# Side-chain replacements in a nanobody directed at ribonuclease VapC

The starting design was a 118-residue nanobody (VHH), modelled with all three of its CDR loops against a largely helical face of ribonuclease VapC from Alphaproteobacteria. Every structure described here was predicted, and every binding outcome was inferred from those predictions rather than measured.

Target sequence: MIFVDTNVLLDVLESASTPEAEWSRRELARVAGEETLAANLIVAAELAGQVRDADALEKTLTDAEIALVDIDVPVAFRAGRAFREYRRRGGARSTILPDFLIAAHAEQLGATLLTRDRGLRSYFPDLTFITPETHPHG

Starting nanobody: ELQLVESGGGLVQAGGSLTVSCAASGRNYFIVIMGWSRQAPGKERELVAVIRTRGRAEYADTVKGRFTISRDNAKNTLYLQMNSLKPEDTAMYYCAAVPLLEGDIVYWGQGTQVTVSG

Residues are numbered sequentially along each chain, not by an antibody convention. In CDR1, F30 lay against a nonpolar patch formed by target V12, L28, A29, A32 and A64, and V32 rested on target D63. R27 hydrogen-bonded to the backbone of target S15, as did the backbone of N28 to target R25. In CDR2, R52 and T53 met target E65. In CDR3, L100 sat against target V12, L13, T60 and A64, and D104 paired with target K59.

Each mutant was built on, and compared with, the best design so far, called the template.

## 1. D104Y

The D104Y replacement left the predicted interaction essentially undisturbed. In CDR3, D104 had formed a salt bridge with target K59 while lying near the like charge of target D63. Tyrosine only grazed K59. An attraction and a repulsion were thus removed together, and the two losses may have cancelled. The starting design remained the template.

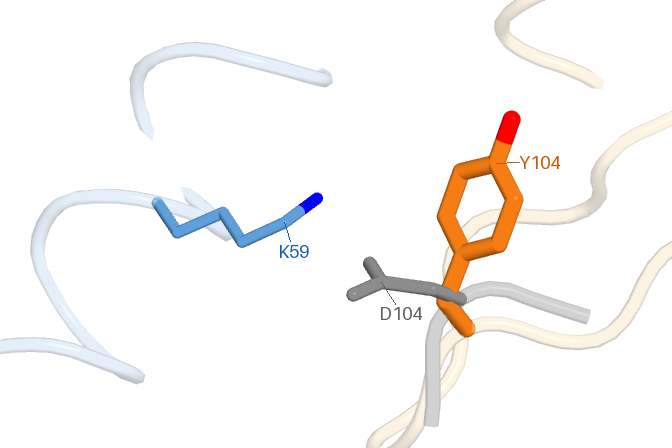
D104Y beside target K59, with the old side chain in gray, the new one in orange and target residues in blue. The close-ups each come from a single predicted structure, whose polar contacts are dashed; only those that persist from model to model count as bonds in the text.

## 2. L101T

The L101T mutant showed about the same predicted binding. L101, in CDR3, had only brushed target L13 and S15, and threonine made no lasting contact. The leucine apparently contributed little that could be missed, and the template was unchanged.

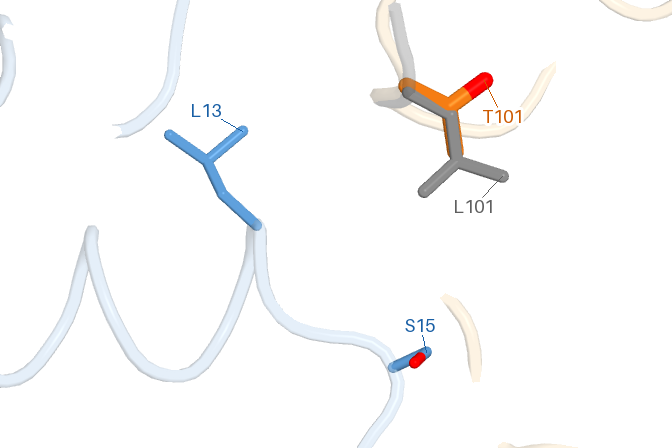
L101T with target L13 and S15.

## 3. L101G

Against this target, L101G was a predicted improvement. Glycine itself scarcely reached target L13, but CDR1 gained hydrogen bonds, from R27 to the backbone of target E14 and from N28 to target R25 and the backbone of A21. Binder F30 gave up its contacts with target A32 and A64. Since threonine had brought no benefit, the backbone freedom or minimal size of glycine may have let the loops settle differently. This mutant became the template.

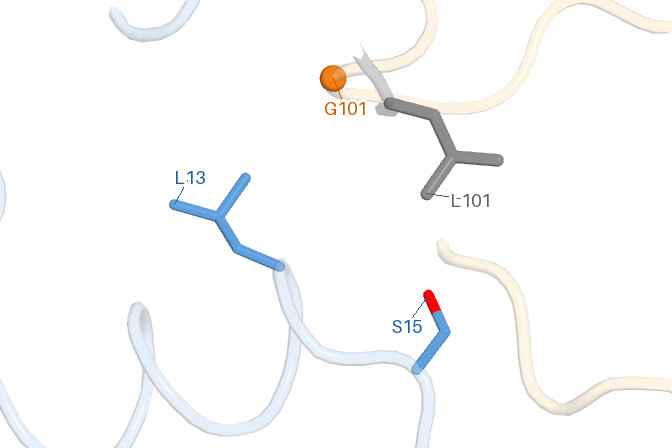
L101G with target L13 and S15.

## 4. R54G

R54G was computed to be affinity-enhancing. The CDR2 arginine had leaned on target T36 and E65 without forming a salt bridge. Glycine instead hydrogen-bonded to E65 through its backbone, and binder R27 gained packing against target S15. Removing the long side chain plausibly let the main chain approach the glutamate. The template now carried L101G/R54G.

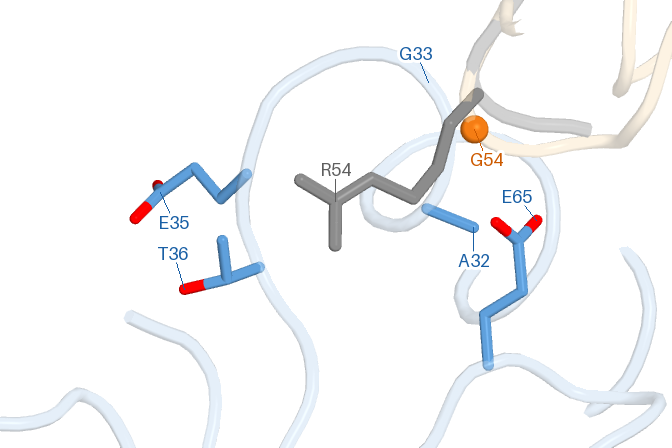
R54G with target A32, G33, E35, T36 and E65.

## 5. T53L

With T53L in the binder, affinity was expected to hold steady. This CDR2 position traded a hydrogen bond to target E65 for nonpolar contact with target A32. In CDR1, N28 gained packing on target S15 and S17, and V32 on target A64, while R27 and Y29 loosened their hold around target E14 and S15. Gains and losses seemed to balance, and the template kept T53.

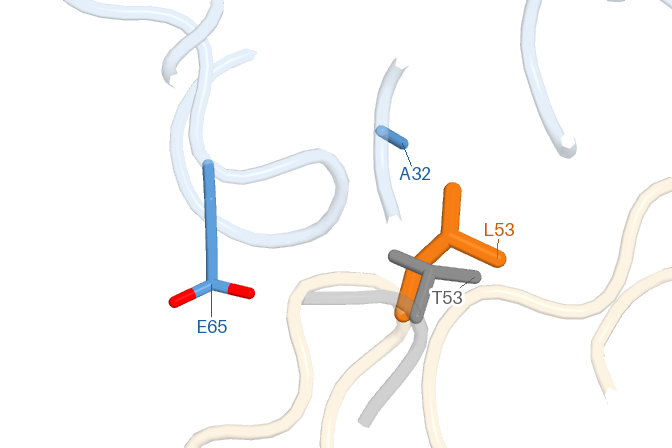
T53L with target A32 and E65.

## 6. N28D

With the template as the baseline, N28D lowered predicted affinity. N28, in CDR1, had both hydrogen-bonded to target R25 and packed against it. Aspartate made a backbone hydrogen bond to R25 and a salt bridge with target R26. However, binder R27 lost its bond to target E14, Y29 left target S15, and framework A74 lost its backbone bond to R25. The new ion pair apparently did not repay these losses, and the replacement was set aside.

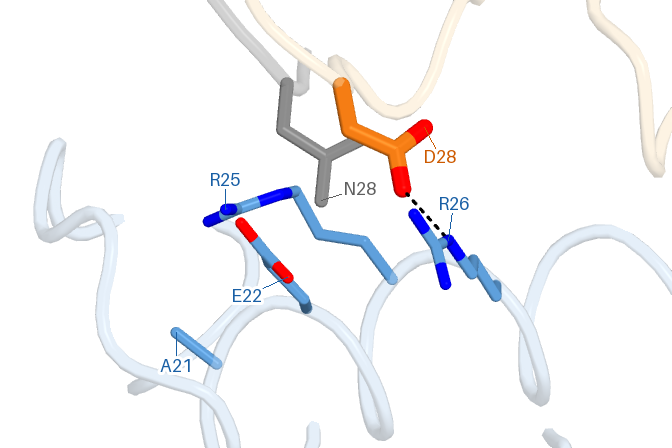
N28D with target A21, E22, R25 and R26.

## 7. F30V

Due to F30V, the modelled interaction was severely undermined. The CDR1 phenylalanine had spanned the helical target residues V12, R25, L28 and A29. The mutant could not be placed reliably on the target, so its contacts could not be read. A short, branched valine was probably unable to cover the surface occupied by the ring. F30 was retained.

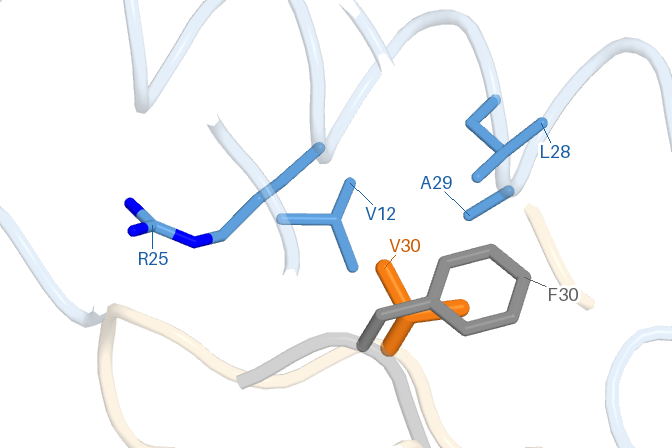
F30V with target V12, R25, L28 and A29.

## 8. N28Y

The N28Y mutant showed essentially unchanged binding in the prediction. Tyrosine gave up the hydrogen bond to target R25 but lay along R25, R26 and A29, and its backbone bonded to target E22. The contacts of binder R27, Y29 and A74 that had lapsed with aspartate lapsed again, and R27 came near the like charge of R25. Broader packing on the helix may have compensated this time. The template kept N28.

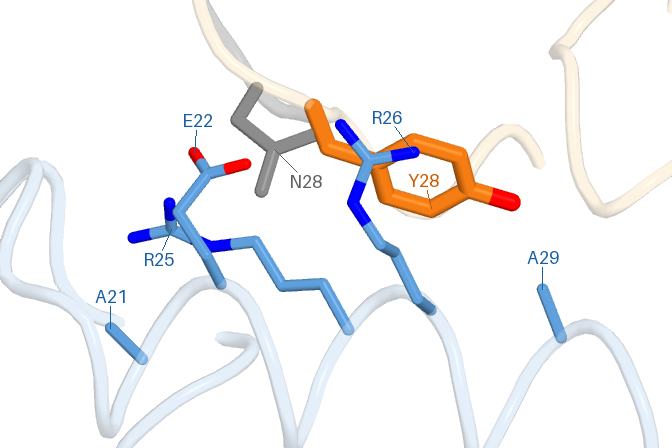
N28Y with target A21, E22, R25, R26 and A29.

## 9. Y29L

On this target, Y29L was a predicted impairment. The CDR1 tyrosine had rested on S15 in a target loop, whereas leucine made only glancing contact with S15 and R25. Binder R27 lost its packing on S15 and its bond to target E14, and A74 lost its bond to R25, although the backbone of N28 gained one. The flat ring may have helped to seat this edge of the interface, and it was kept.

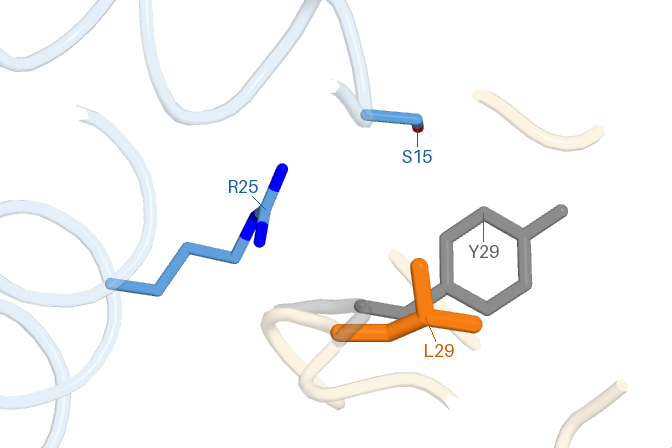
Y29L with target S15 and R25.

## 10. V32W

V32W was classed by the prediction as strongly affinity-reducing. Like valine, tryptophan packed against target D63 from CDR1. The differences lay elsewhere, as binder N28 and A74 lost hydrogen bonds to target R25, and R27 lost its bond to target E14. The bulky indole probably acted as a wedge at a site suited to a small side chain. The template was unchanged.

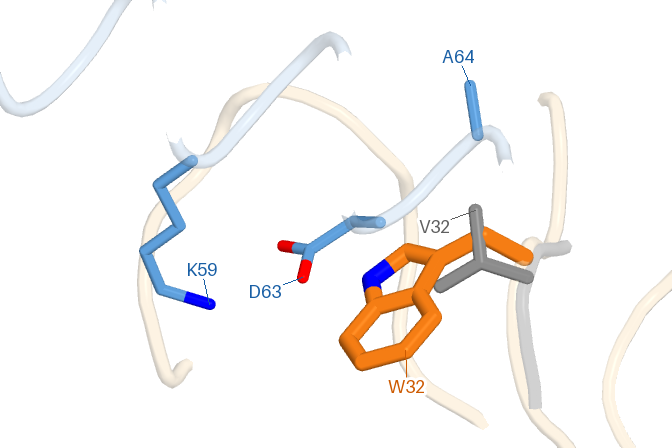
V32W with target K59, D63 and A64.

## 11. G54L

For a binder carrying G54L, affinity was expected to fall steeply. Leucine packed against target A32 and E65, and binder F30 also reached A32. Yet the backbone hydrogen bond from position 54 to E65 disappeared, along with the bonds from binder N28 and A74 to target R25. Added nonpolar contact seemed a poor exchange for the fit that glycine allowed, and G54 stayed.

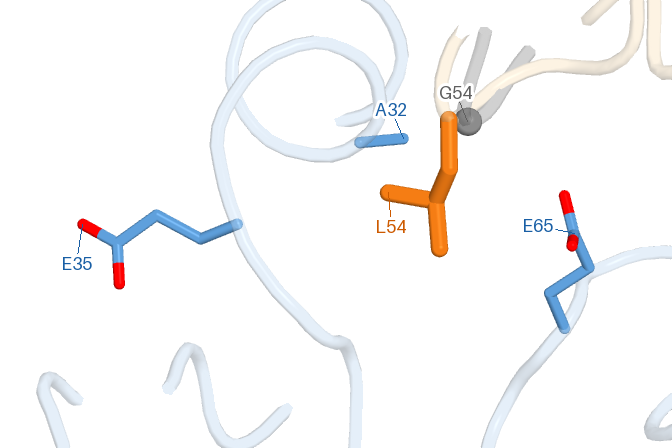
G54L with target A32, E35 and E65.

## 12. V32D

Relative to the template, V32D greatly lowered computed affinity. Aspartate still lay against target D63, but it now set one carboxylate beside another. Its CDR1 neighbours R27, N28 and Y29 lost contacts with target E14, R25 and S15, respectively. Because aspartate is close to valine in size, repulsion and the cost of burying a charge were the likely causes. The replacement was not carried forward.

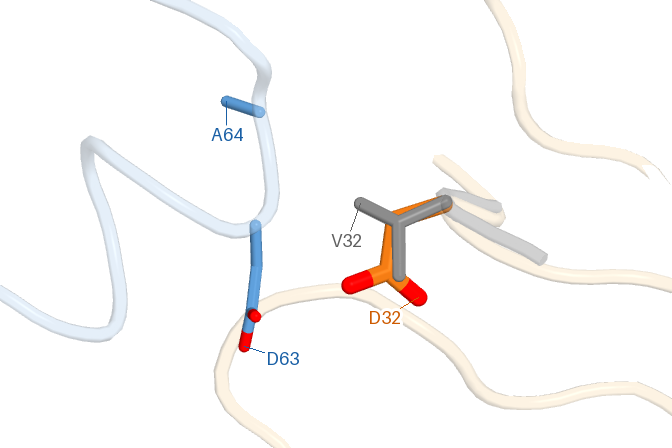
V32D with target D63 and A64.

## 13. R56S

After R56S, the predicted interaction was largely undisturbed. The CDR2 arginine had formed a salt bridge with target E65, and serine had no persistent partner. Salt bridges open to water often yield little net energy, and E65 was also engaged by binder R52, T53 and G54, which may explain the tolerance. The template kept R56.

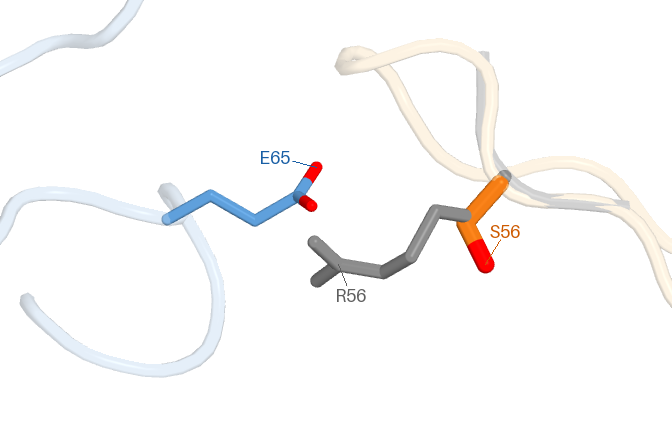
R56S with target E65.

## 14. G54M

The G54M mutant showed far poorer predicted binding. Methionine preserved the backbone bond to target E65 and packed against E35 and E65, while binder F30 and L100 gained contact with target A32 and V12, respectively. However, binder N28 lost its hold on target R25, and R27 lost its bond to target E14 and approached the positive charge of R25.

Keeping the E65 bond was therefore not sufficient. Arginine, leucine and methionine all ranked below glycine, suggesting that a large side chain here disturbed the seating of the nanobody as a whole. G54 was retained.

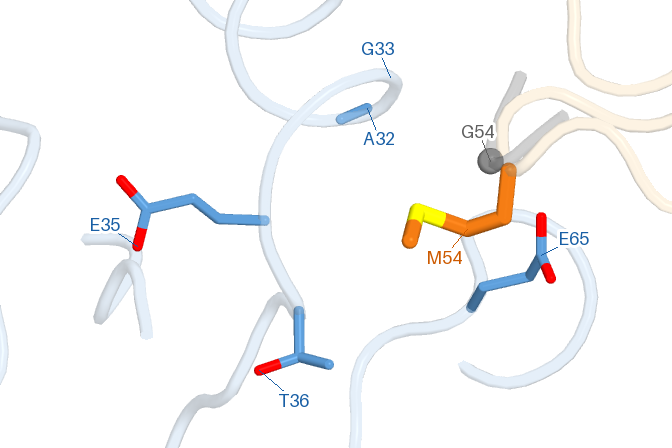
G54M with target A32, G33, E35, T36 and E65.

## 15. L100F

Against the target, L100F was modelled as an impairment. The CDR3 leucine had fitted among target L13, T60, D63 and A64. Phenylalanine left D63 and reached further, to target L9 and V12, while binder V32 and I33 gained packing on A64 and D63, respectively. The hydrogen bonds from binder R27 to target E14 and from A74 to target R25 were lost. The site suited nonpolar chemistry, but the larger ring may have shifted the binder. The template kept L100.

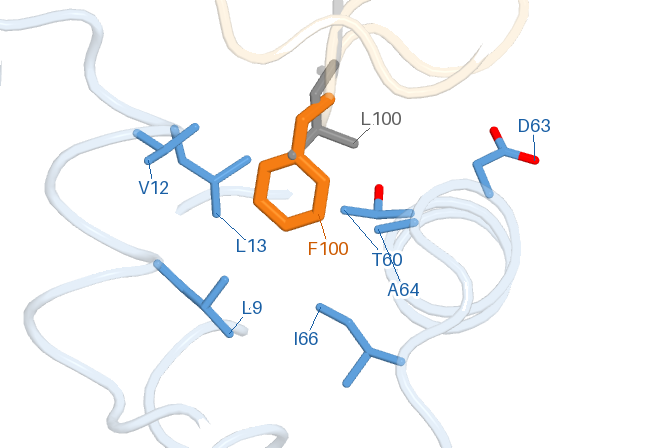
L100F with target L9, V12, L13, T60, D63, A64 and I66.

## 16. T53H

The prediction for T53H was affinity-reducing. Histidine gave up the hydrogen bond to target E65 and only skimmed target A29 and A32. Binder R27 and N28 also lost hydrogen bonds to target E14 and R25, respectively, and Y29 left target S15. Leucine had substituted packing for the threonine's bond, whereas histidine apparently offered nothing comparable. T53 stayed.

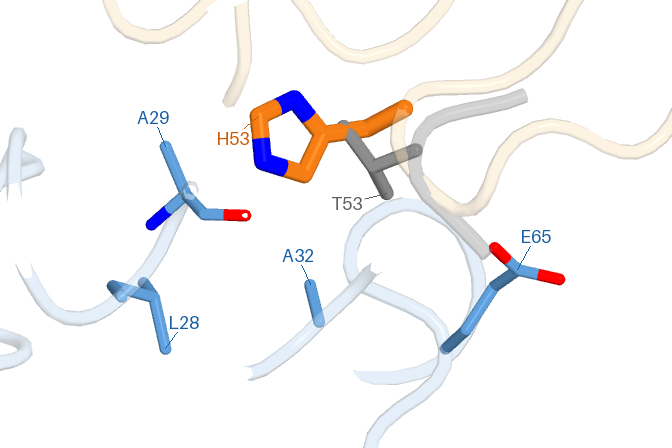
T53H with target L28, A29, A32 and E65.

## 17. N28K

With the binder carrying N28K, affinity was expected to fall. Lysine still packed against target R25 but hydrogen-bonded to it only through the backbone. Binder Y29 lost contact with target S15, and A74 lost its bond to R25. A positive charge may have been unwelcome beside the target's arginines, although aspartate had also fared worse, so the site seemed to prefer a neutral residue. The replacement was not adopted.

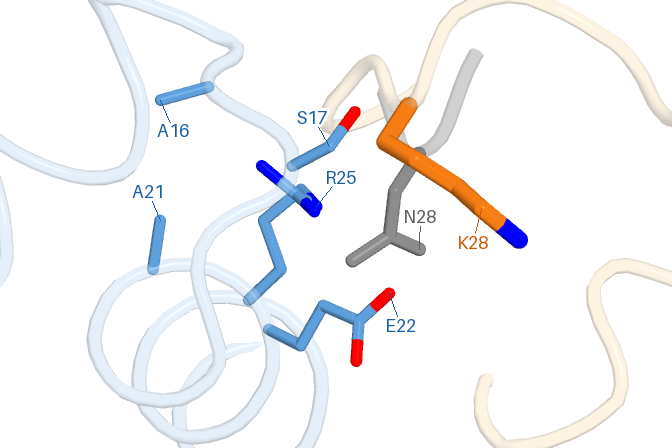
N28K with target A16, S17, A21, E22 and R25.

## The final design

The best design overall was L101G/R54G, whose predicted binding was far better than that of the start. Its interface was modelled with moderate confidence.

Final nanobody: ELQLVESGGGLVQAGGSLTVSCAASGRNYFIVIMGWSRQAPGKERELVAVIRTGGRAEYADTVKGRFTISRDNAKNTLYLQMNSLKPEDTAMYYCAAVPLGEGDIVYWGQGTQVTVSG

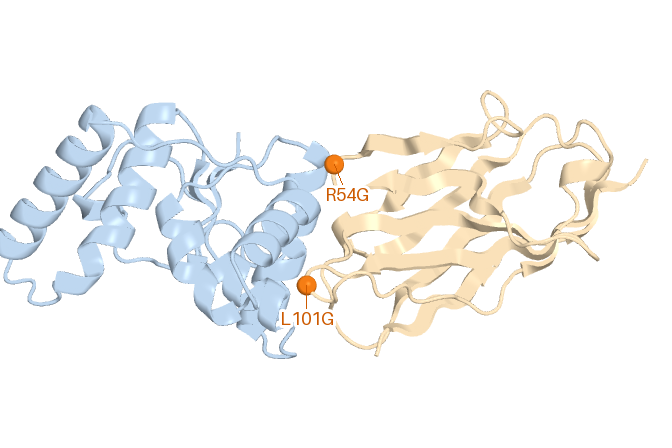
The whole final complex, with the target in pale blue, the binder in pale orange and the replaced positions 54 and 101 as orange spheres.

## What the target asked of a binder

The predictions favored nonpolar side chains of matched size against the target helices: an aromatic F30 on target V12, R25, L28 and A29, a small, uncharged V32 against target D63, and leucine rather than phenylalanine at position 100. Around this core they favored the ring of Y29 on target S15 and a neutral residue, asparagine or tyrosine, at position 28 beside target R25. Binder R27 and framework N73 and A74 added hydrogen bonds, although these positions were never varied.

Glycine was the preferred residue among those tried at position 101 and at position 54, where the CDR2 backbone met target E65. Position 53 accepted either threonine for hydrogen bonding or leucine for packing. The salt bridges of R56 and D104 could each be given up at little predicted cost.

The replacements most to be avoided were a shrunken side chain at position 30, bulk or negative charge at 32, and a large nonpolar side chain at 54. Either charge at 28, leucine at 29 and histidine at 53 carried smaller but clear penalties. Overall, the predictions favored keeping CDR1 seated against target E14, S15 and R25 over adding local contacts at its expense.